Scientist: The target is HyCI, a hydrogenase 3 maturation endopeptidase from a Thermoprotei archaeon, and the binder is a 92-residue minibinder.

The target sequence, possibly a single domain, is: MERCMEDSCYRKGGIRTIDLAESIENSIELPLTIIGLGNELKGDDGVGVYIARKLRSLGHSSVIVAGISIENHVYRVLEFDPRTVILIDAIEAGLEPGSIVLGDVKNVVHEFVPITTHTIPLPLIIRIVERELGHSVKWLLLGIQVGSTTIGEPISEDVKESADIVIKILHGILKKLFSNS

The starting binder is: MKPKAVLYIYIPSKDPEKAIEKLIELLEKKGLKVKVRDVDDSGVSIEEIFRKRKGRRIKILLQVENENGKTYNVKIYAPPDKGLFLKIELED

Computed backbone of the complex, before any changes:
Amino acid sequence: MERCMEDSCYRKGGIRTIDLAESIENSIELPLTIIGLGNELKGDDGVGVYIARKLRSLGHSSVIVAGISIENHVYRVLEFDPRTVILIDAIEAGLEPGSIVLGDVKNVVHEFVPITTHTIPLPLIIRIVERELGHSVKWLLLGIQVGSTTIGEPISEDVKESADIVIKILHGILKKLFSNS
Amino acid sequence: MKPKAVLYIYIPSKDPEKAIEKLIELLEKKGLKVKVRDVDDSGVSIEEIFRKRKGRRIKILLQVENENGKTYNVKIYAPPDKGLFLKIELED
């Protein structure tokens, strides 16, 4: 891992794939639930749903396609009884399109990244889930900076490239975790 | 065990120097105070860091202070041909 982050790995594999995968793996506690948020009809705004649908098509039943209404899927989160929830959503933070943000929702994300445009107040959802589970959960935002959210347009090239990277990483993590159980 | 970073950011960019300048502007627009440090030579400018390390991996430290006086270290890694990877850690 460290050797792959030296200059030779950077020239060959690119920093974004290796560093991002390591950051995600080091941030999670099992079991893991992934929730895709967004509106597929509005260009890049659908990226979270796009990623979640792809992960489900690859066989990962712990992935929830929540669309624009996370509150309607609380019961499924409770069924998985996770220690980590990753929220995948489009963000508007003024970054280059396709920028990827990973951070703990409860702590400092708000200072550097605006709240996503699709969620009901996350503090309420977090309280409900943790109360019903009887334990705390680590809530991570995996946000992707939009380029265009025009109704009827497909996901833009920059955002789709980042989405495909995220899919590869999460697919690999999910496969490793389940094959080792 | 050492605490993990509180935020990770990847920024795709063909021009890492410009991307860092835009990032600093974005942070200042949000009301954050930003000081540029070089991991090796504190107190240098972004232009000077890129000039001294042309063709090599760039490591930059930003010290960022919010409205409440809380301070963060933003470690920026800029390989020569790829975008930026940022680790944001609480200072203390």

Where do they meet?

Colleague: The binder's first strand pairs with a target strand, with backbone hydrogen bonds from binder Tyr8 and Tyr10 to target Leu102 and Ile100. Hydrophobic binder side chains gather around target Phe112, and others reach target Ile15. All structures and binding changes here are computed, not measured.

Scientist: In the first round, is swapping binder valine 64 to phenylalanine going to make binding worse?

Colleague: No, it is predicted to be about equal. Valine, on the third strand, rests against target Phe112. The larger ring also reaches target Val109, to no evident benefit, so the starting design remains the current lead.

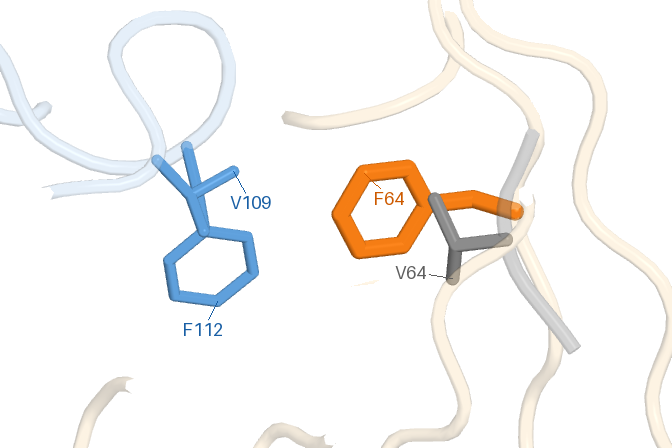
Valine 64 to phenylalanine beside target Val109 and Phe112, with the old side chain gray, the new one orange and target residues blue. Dashes in these pictures mark polar contacts in a single prediction; the text counts only contacts that most of the models share.

Scientist: Pick the word for proline 12 to glycine with arginine 57 to threonine: stronger or weaker?

Colleague: Weaker, by a large predicted margin. Binder Pro12 sits against target Gly98 and Ser99, while Arg57, in a binder loop, grazes target Ile15. The variant cannot be placed reliably. Losing proline's rigid ring may loosen the first strand, but neither swap is tested alone.

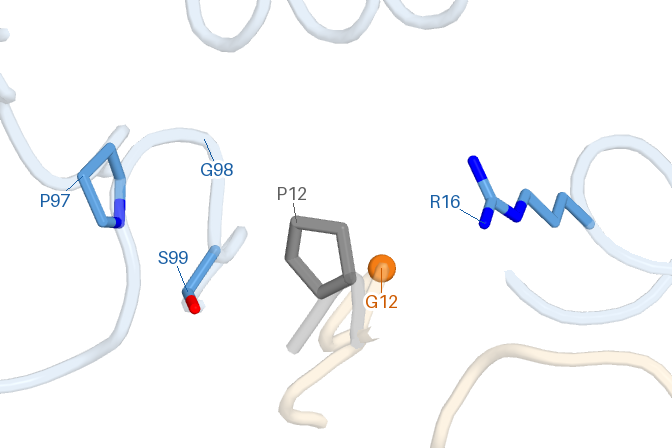
Proline 12 to glycine near target Pro97, Gly98 and Ser99.

Scientist: Does lysine 4 to arginine with lysine 82 to phenylalanine give a stronger or weaker binder than the current lead?

Colleague: Neither; it is modelled about on par. Binder position 4, in a loop, makes no lasting contact either way, and position 82, on the fifth strand, only brushes target Gly14 before and after.

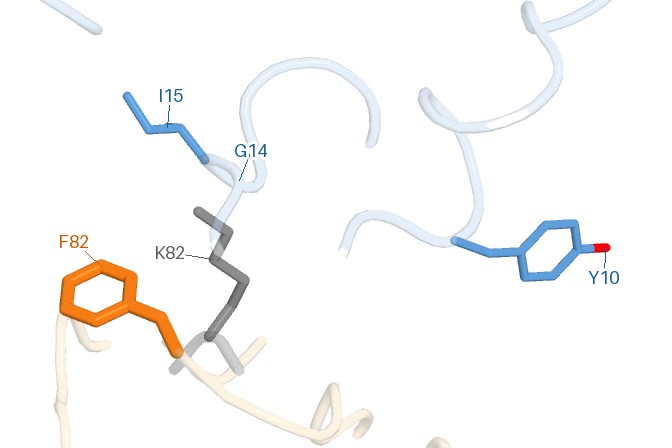
Lysine 82 to phenylalanine near target Gly14 and Ile15.

Scientist: Is proline 79 to leucine with phenylalanine 85 to leucine favourable or unfavourable?

Colleague: The pair looks neutral in the prediction. On the binder's fourth strand, Leu79 meets target Ile15 as proline does. On its fifth, Leu85 keeps phenylalanine's contact with target Asp19 but loses Ile15. Both sites stay nonpolar, which may explain the tolerance.

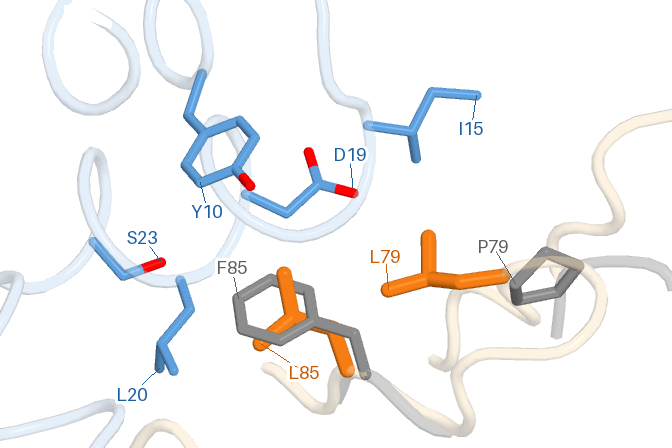
Proline 79 to leucine and phenylalanine 85 to leucine near target Ile15, Asp19 and Leu20.

Scientist: With lysine 82 to threonine, does the binder hold on as well as before?

Colleague: Yes, it is expected to hold just as well. Lysine skims target Gly14, whereas threonine leans on target Arg16. Elsewhere, binder Val64 loses target Phe112. The current lead is unchanged.

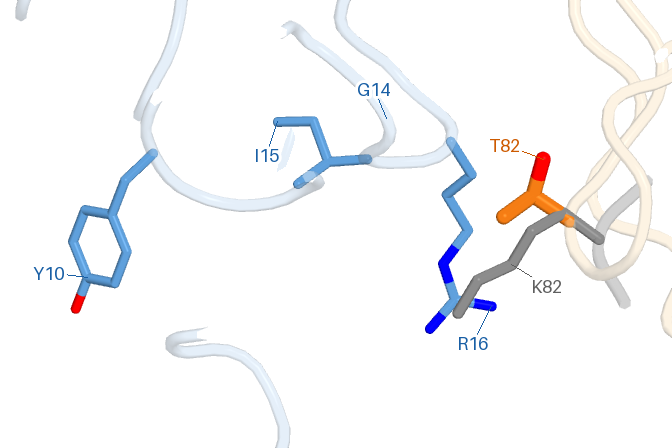
Lysine 82 to threonine near target Gly14, Ile15 and Arg16.

Scientist: Were the binder to carry tyrosine 10 to aspartate, how would it fare?

Colleague: Far worse than the current lead, by prediction. Binder Tyr10 both bonds to the backbone of target Ile100 and lies against that residue; with aspartate, no dependable binding arrangement emerges. A short, charged side chain probably suits this nonpolar neighbour badly, and aspartate is also a poor strand former.

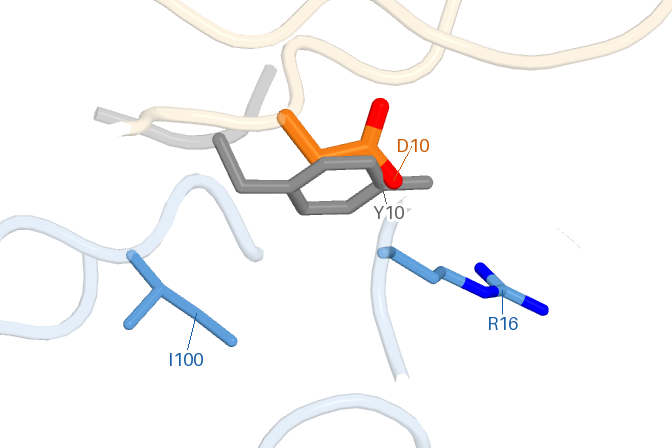
Tyrosine 10 to aspartate, laid onto the earlier design's pose, with target Arg16 and Ile100.

Scientist: Is isoleucine 11 to valine with proline 12 to serine going to bind worse?

Colleague: Yes, predicted binding is much worse. Binder Ile11 touches target Glu96, and binder Pro12 covers target Gly98 and Ser99. The variant's placement is too uncertain to describe. Lost packing and added flexibility could both matter, but their effects cannot be separated.

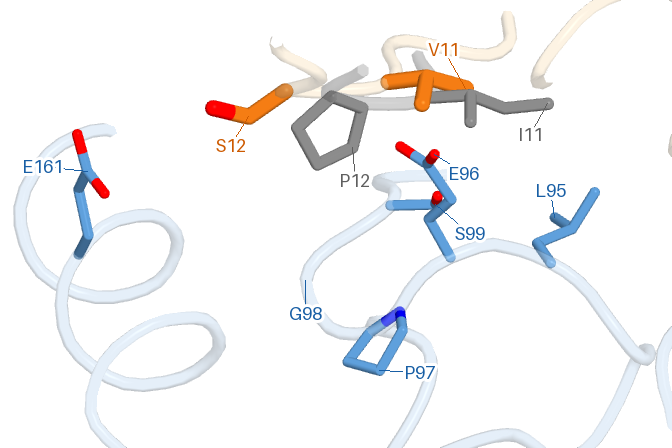
Isoleucine 11 to valine and proline 12 to serine near target Glu96, Gly98 and Ser99.

Scientist: Which word fits proline 12 to isoleucine with glycine 83 to lysine: stronger or weaker?

Colleague: Weaker, as modelled. Binder Ile12 keeps target Gly98 but trades Ser99 for Ile15, which binder Lys83 also meets more fully than glycine does. Binder Tyr10 gains target Asp19 and Leu20. However, binder Tyr72 loses its hydrogen bond to target Glu111, and binder Val64 and Phe85 lose target Phe112 and Asp19, respectively. Each round replacing Pro12 fares worse, suggesting it matters, though a second swap is always present.

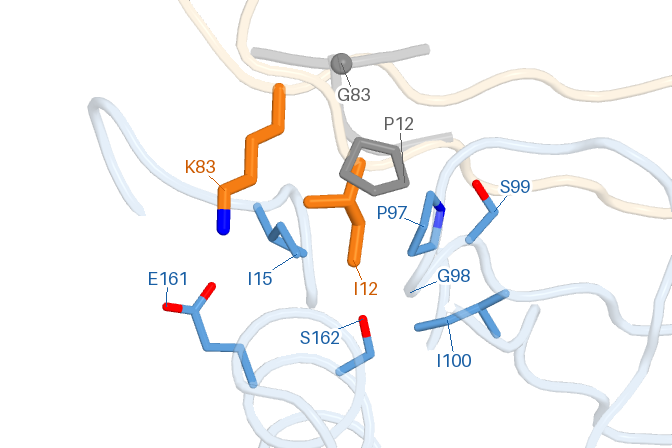
Proline 12 to isoleucine and glycine 83 to lysine near target Ile15, Gly98 and Ser99.

Scientist: Is the isoleucine 88 to tryptophan variant stronger or weaker than the current lead?

Colleague: Neither; computed binding is about level. This fifth-strand position keeps target Phe112 and adds Val109. Binder Ala5 gains target Asn107 and binder Ile9 gains target Phe112, but binder Val64 and Tyr72 lose that ring. The bulk seems to redistribute packing without improving it.

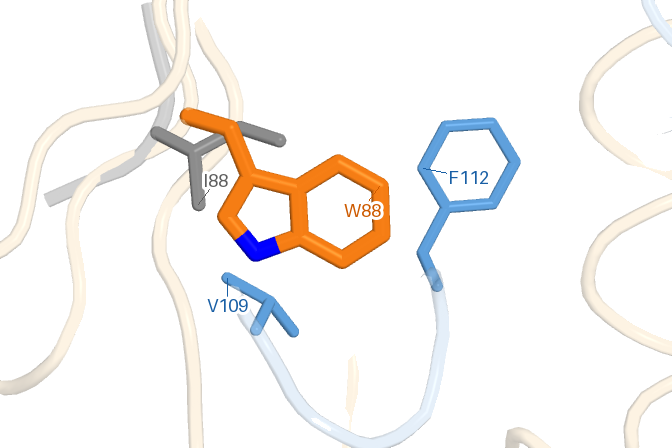
Isoleucine 88 to tryptophan beside target Val109 and Phe112.

Scientist: Would you call isoleucine 9 to glutamine favourable or unfavourable?

Colleague: Strongly unfavourable, in the prediction. Both residues touch target Val101 from the binder's first strand, so the contacts alone don't explain it. Plausibly, a polar amide gives up water there and finds no hydrogen-bond partner on valine's side chain.

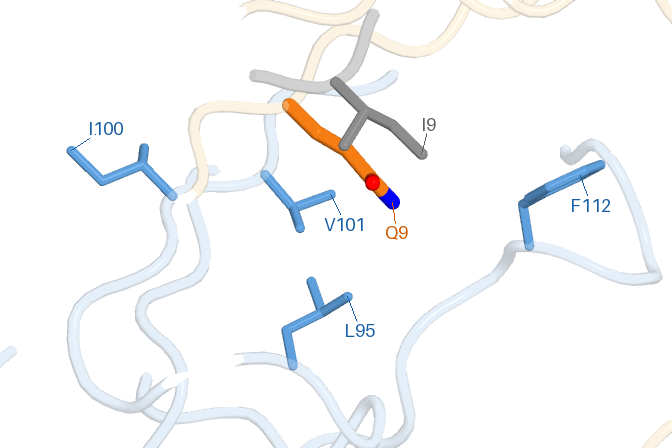
Isoleucine 9 to glutamine among target Leu95, Val101 and Phe112.

Scientist: With tyrosine 10 to alanine and tyrosine 72 to serine, does it still hold as well?

Colleague: No, it is predicted to hold less well. Binder Ala10 keeps the backbone bond to target Ile100 but no longer packs there, touching target Ile15 instead. On the fourth strand, binder Ser72 loses tyrosine's contacts with target Val108, Glu111 and Phe112. The binder shifts: its Ile9 gains target Phe112, but its Leu27 and Val64 lose it, and its Asn66 stops hydrogen-bonding to target Glu111. Removing either ring could be responsible.

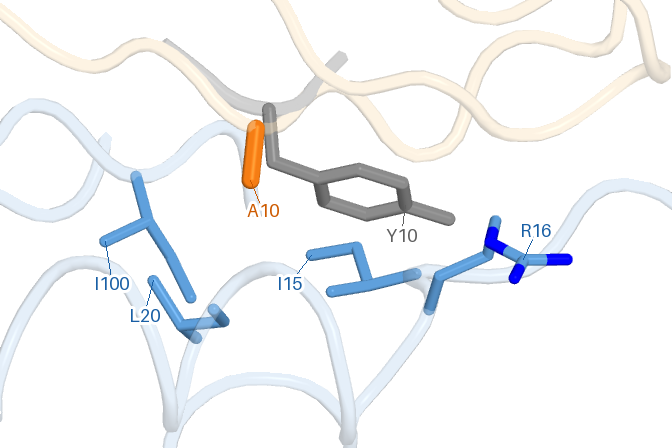
Tyrosine 10 to alanine near target Ile15, Leu20 and Ile100.

Scientist: How would tyrosine 10 to arginine with leucine 27 to phenylalanine fare?

Colleague: Better, by prediction, and this becomes the current lead. Binder Arg10 retains the backbone bond and packing with target Ile100, and Phe27, on the binder's first helix, meets target Phe112 as leucine does. With the partners unchanged, the cause is unclear. Arginine's long stem may stand in for tyrosine, and the two phenylalanine rings may fit well together, but neither swap can take sole credit.

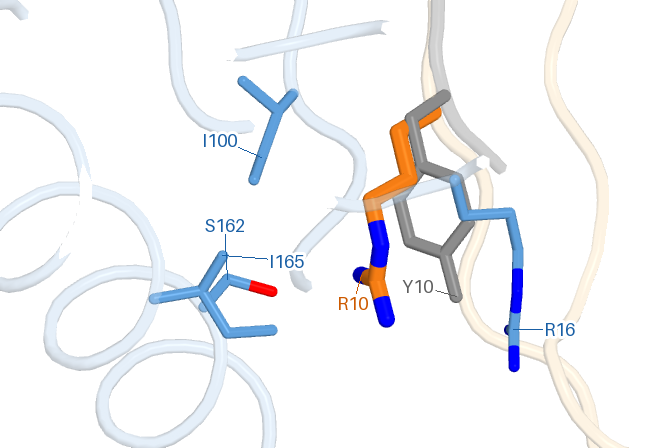
Tyrosine 10 to arginine near target Ile100, Ser162 and Ile165.

Scientist: On that new lead, is isoleucine 9 to leucine with lysine 82 to tyrosine going to bind worse?

Colleague: No, about equally as modelled, so neither swap is kept. The binder shifts, and its position 9 exchanges target Val101 for Leu95. Binder Tyr82 just reaches target Arg16, where lysine has no lasting contact. Unlike glutamine, leucine keeps position 9 hydrophobic, which may be why it is tolerated.

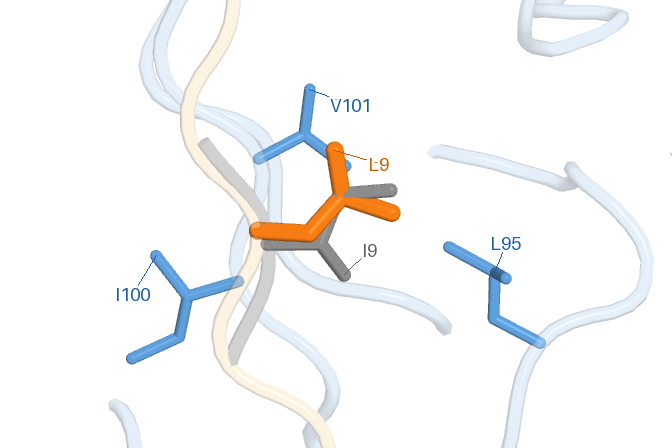
Isoleucine 9 to leucine near target Leu95, Ile100 and Val101.

Scientist: Choose a word for proline 79 to phenylalanine: stronger or weaker?

Colleague: Stronger, in the prediction, and the swap is carried forward. In the lead it is made from, binder Pro79 has no stable target contact, whereas phenylalanine lies against target Ile15 and Arg16. A broad ring probably covers that loop better. The earlier leucine is an imperfect comparison, coming with another swap on a different lead.

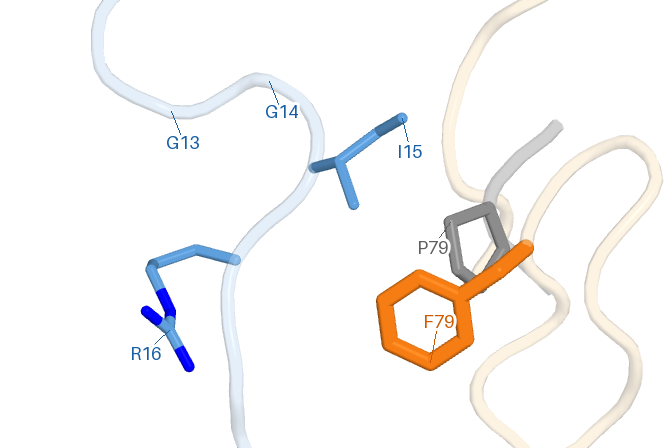
Proline 79 to phenylalanine beside target Gly14, Ile15 and Arg16.

Scientist: Is the valine 39 to glutamate variant stronger or weaker than the current lead?

Colleague: It is computed to be weaker and is dropped. Neither residue, on the binder's second strand, makes a lasting target contact, although binder Leu26 loses target Gly94. The effect seems indirect, perhaps from the charge disturbing the binder's own fold.

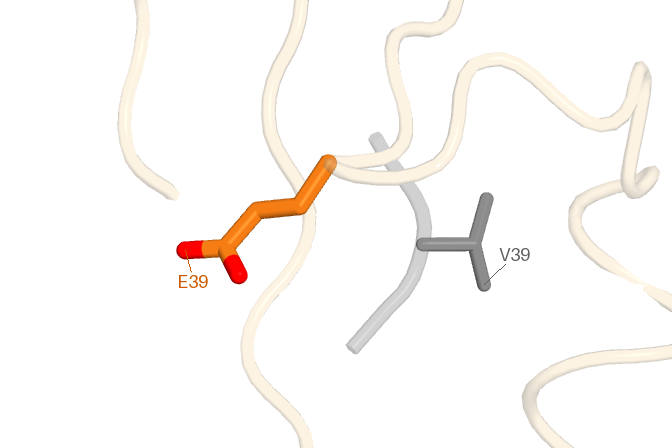
Valine 39 to glutamate, with the old binder laid onto the new pose and no target residue near enough to draw.

Scientist: Which design comes out best overall?

Colleague: The one combining tyrosine 10 to arginine, leucine 27 to phenylalanine and proline 79 to phenylalanine. It is predicted to bind far better than the start, with a confidently modelled interface.

Its sequence is: MKPKAVLYIRIPSKDPEKAIEKLIELFEKKGLKVKVRDVDDSGVSIEEIFRKRKGRRIKILLQVENENGKTYNVKIYAFPDKGLFLKIELED

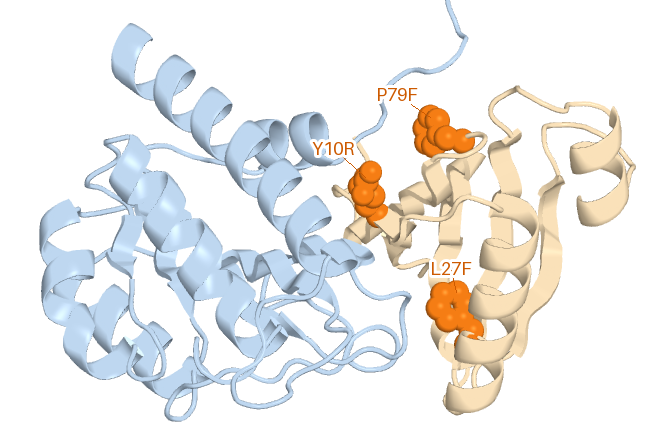
The final complex, with the target pale blue, the binder pale orange and side chains that differ from the start as orange spheres.

Scientist: So what does this target want from a binder?

Colleague: The predictions favour a paired strand, with binder positions 8 and 10 bonded to the backbone of target Leu102 and Ile100. Along the binder strand, they favour a hydrophobic residue at 9, a long side chain such as arginine or tyrosine at 10, and probably keeping Ile11 and Pro12. Binder Lys22 retains a salt bridge to target Glu96.

Around target Phe112, the best model places a nonpolar cluster of binder Leu7, Phe27, Leu32, Val64, Tyr72 and Ile88, though extra bulk at 64 or 88 brings no clear gain. Binder aromatics Tyr77, Phe79 and Phe85 cover the target stretch from Ile15 to Leu20, with Phe79 the only improvement shown by a single swap.

On the binder, the predictions argue against glutamine at 9, aspartate at 10, glutamate at 39, replacing Pro12, and shrinking positions 10 and 72 together.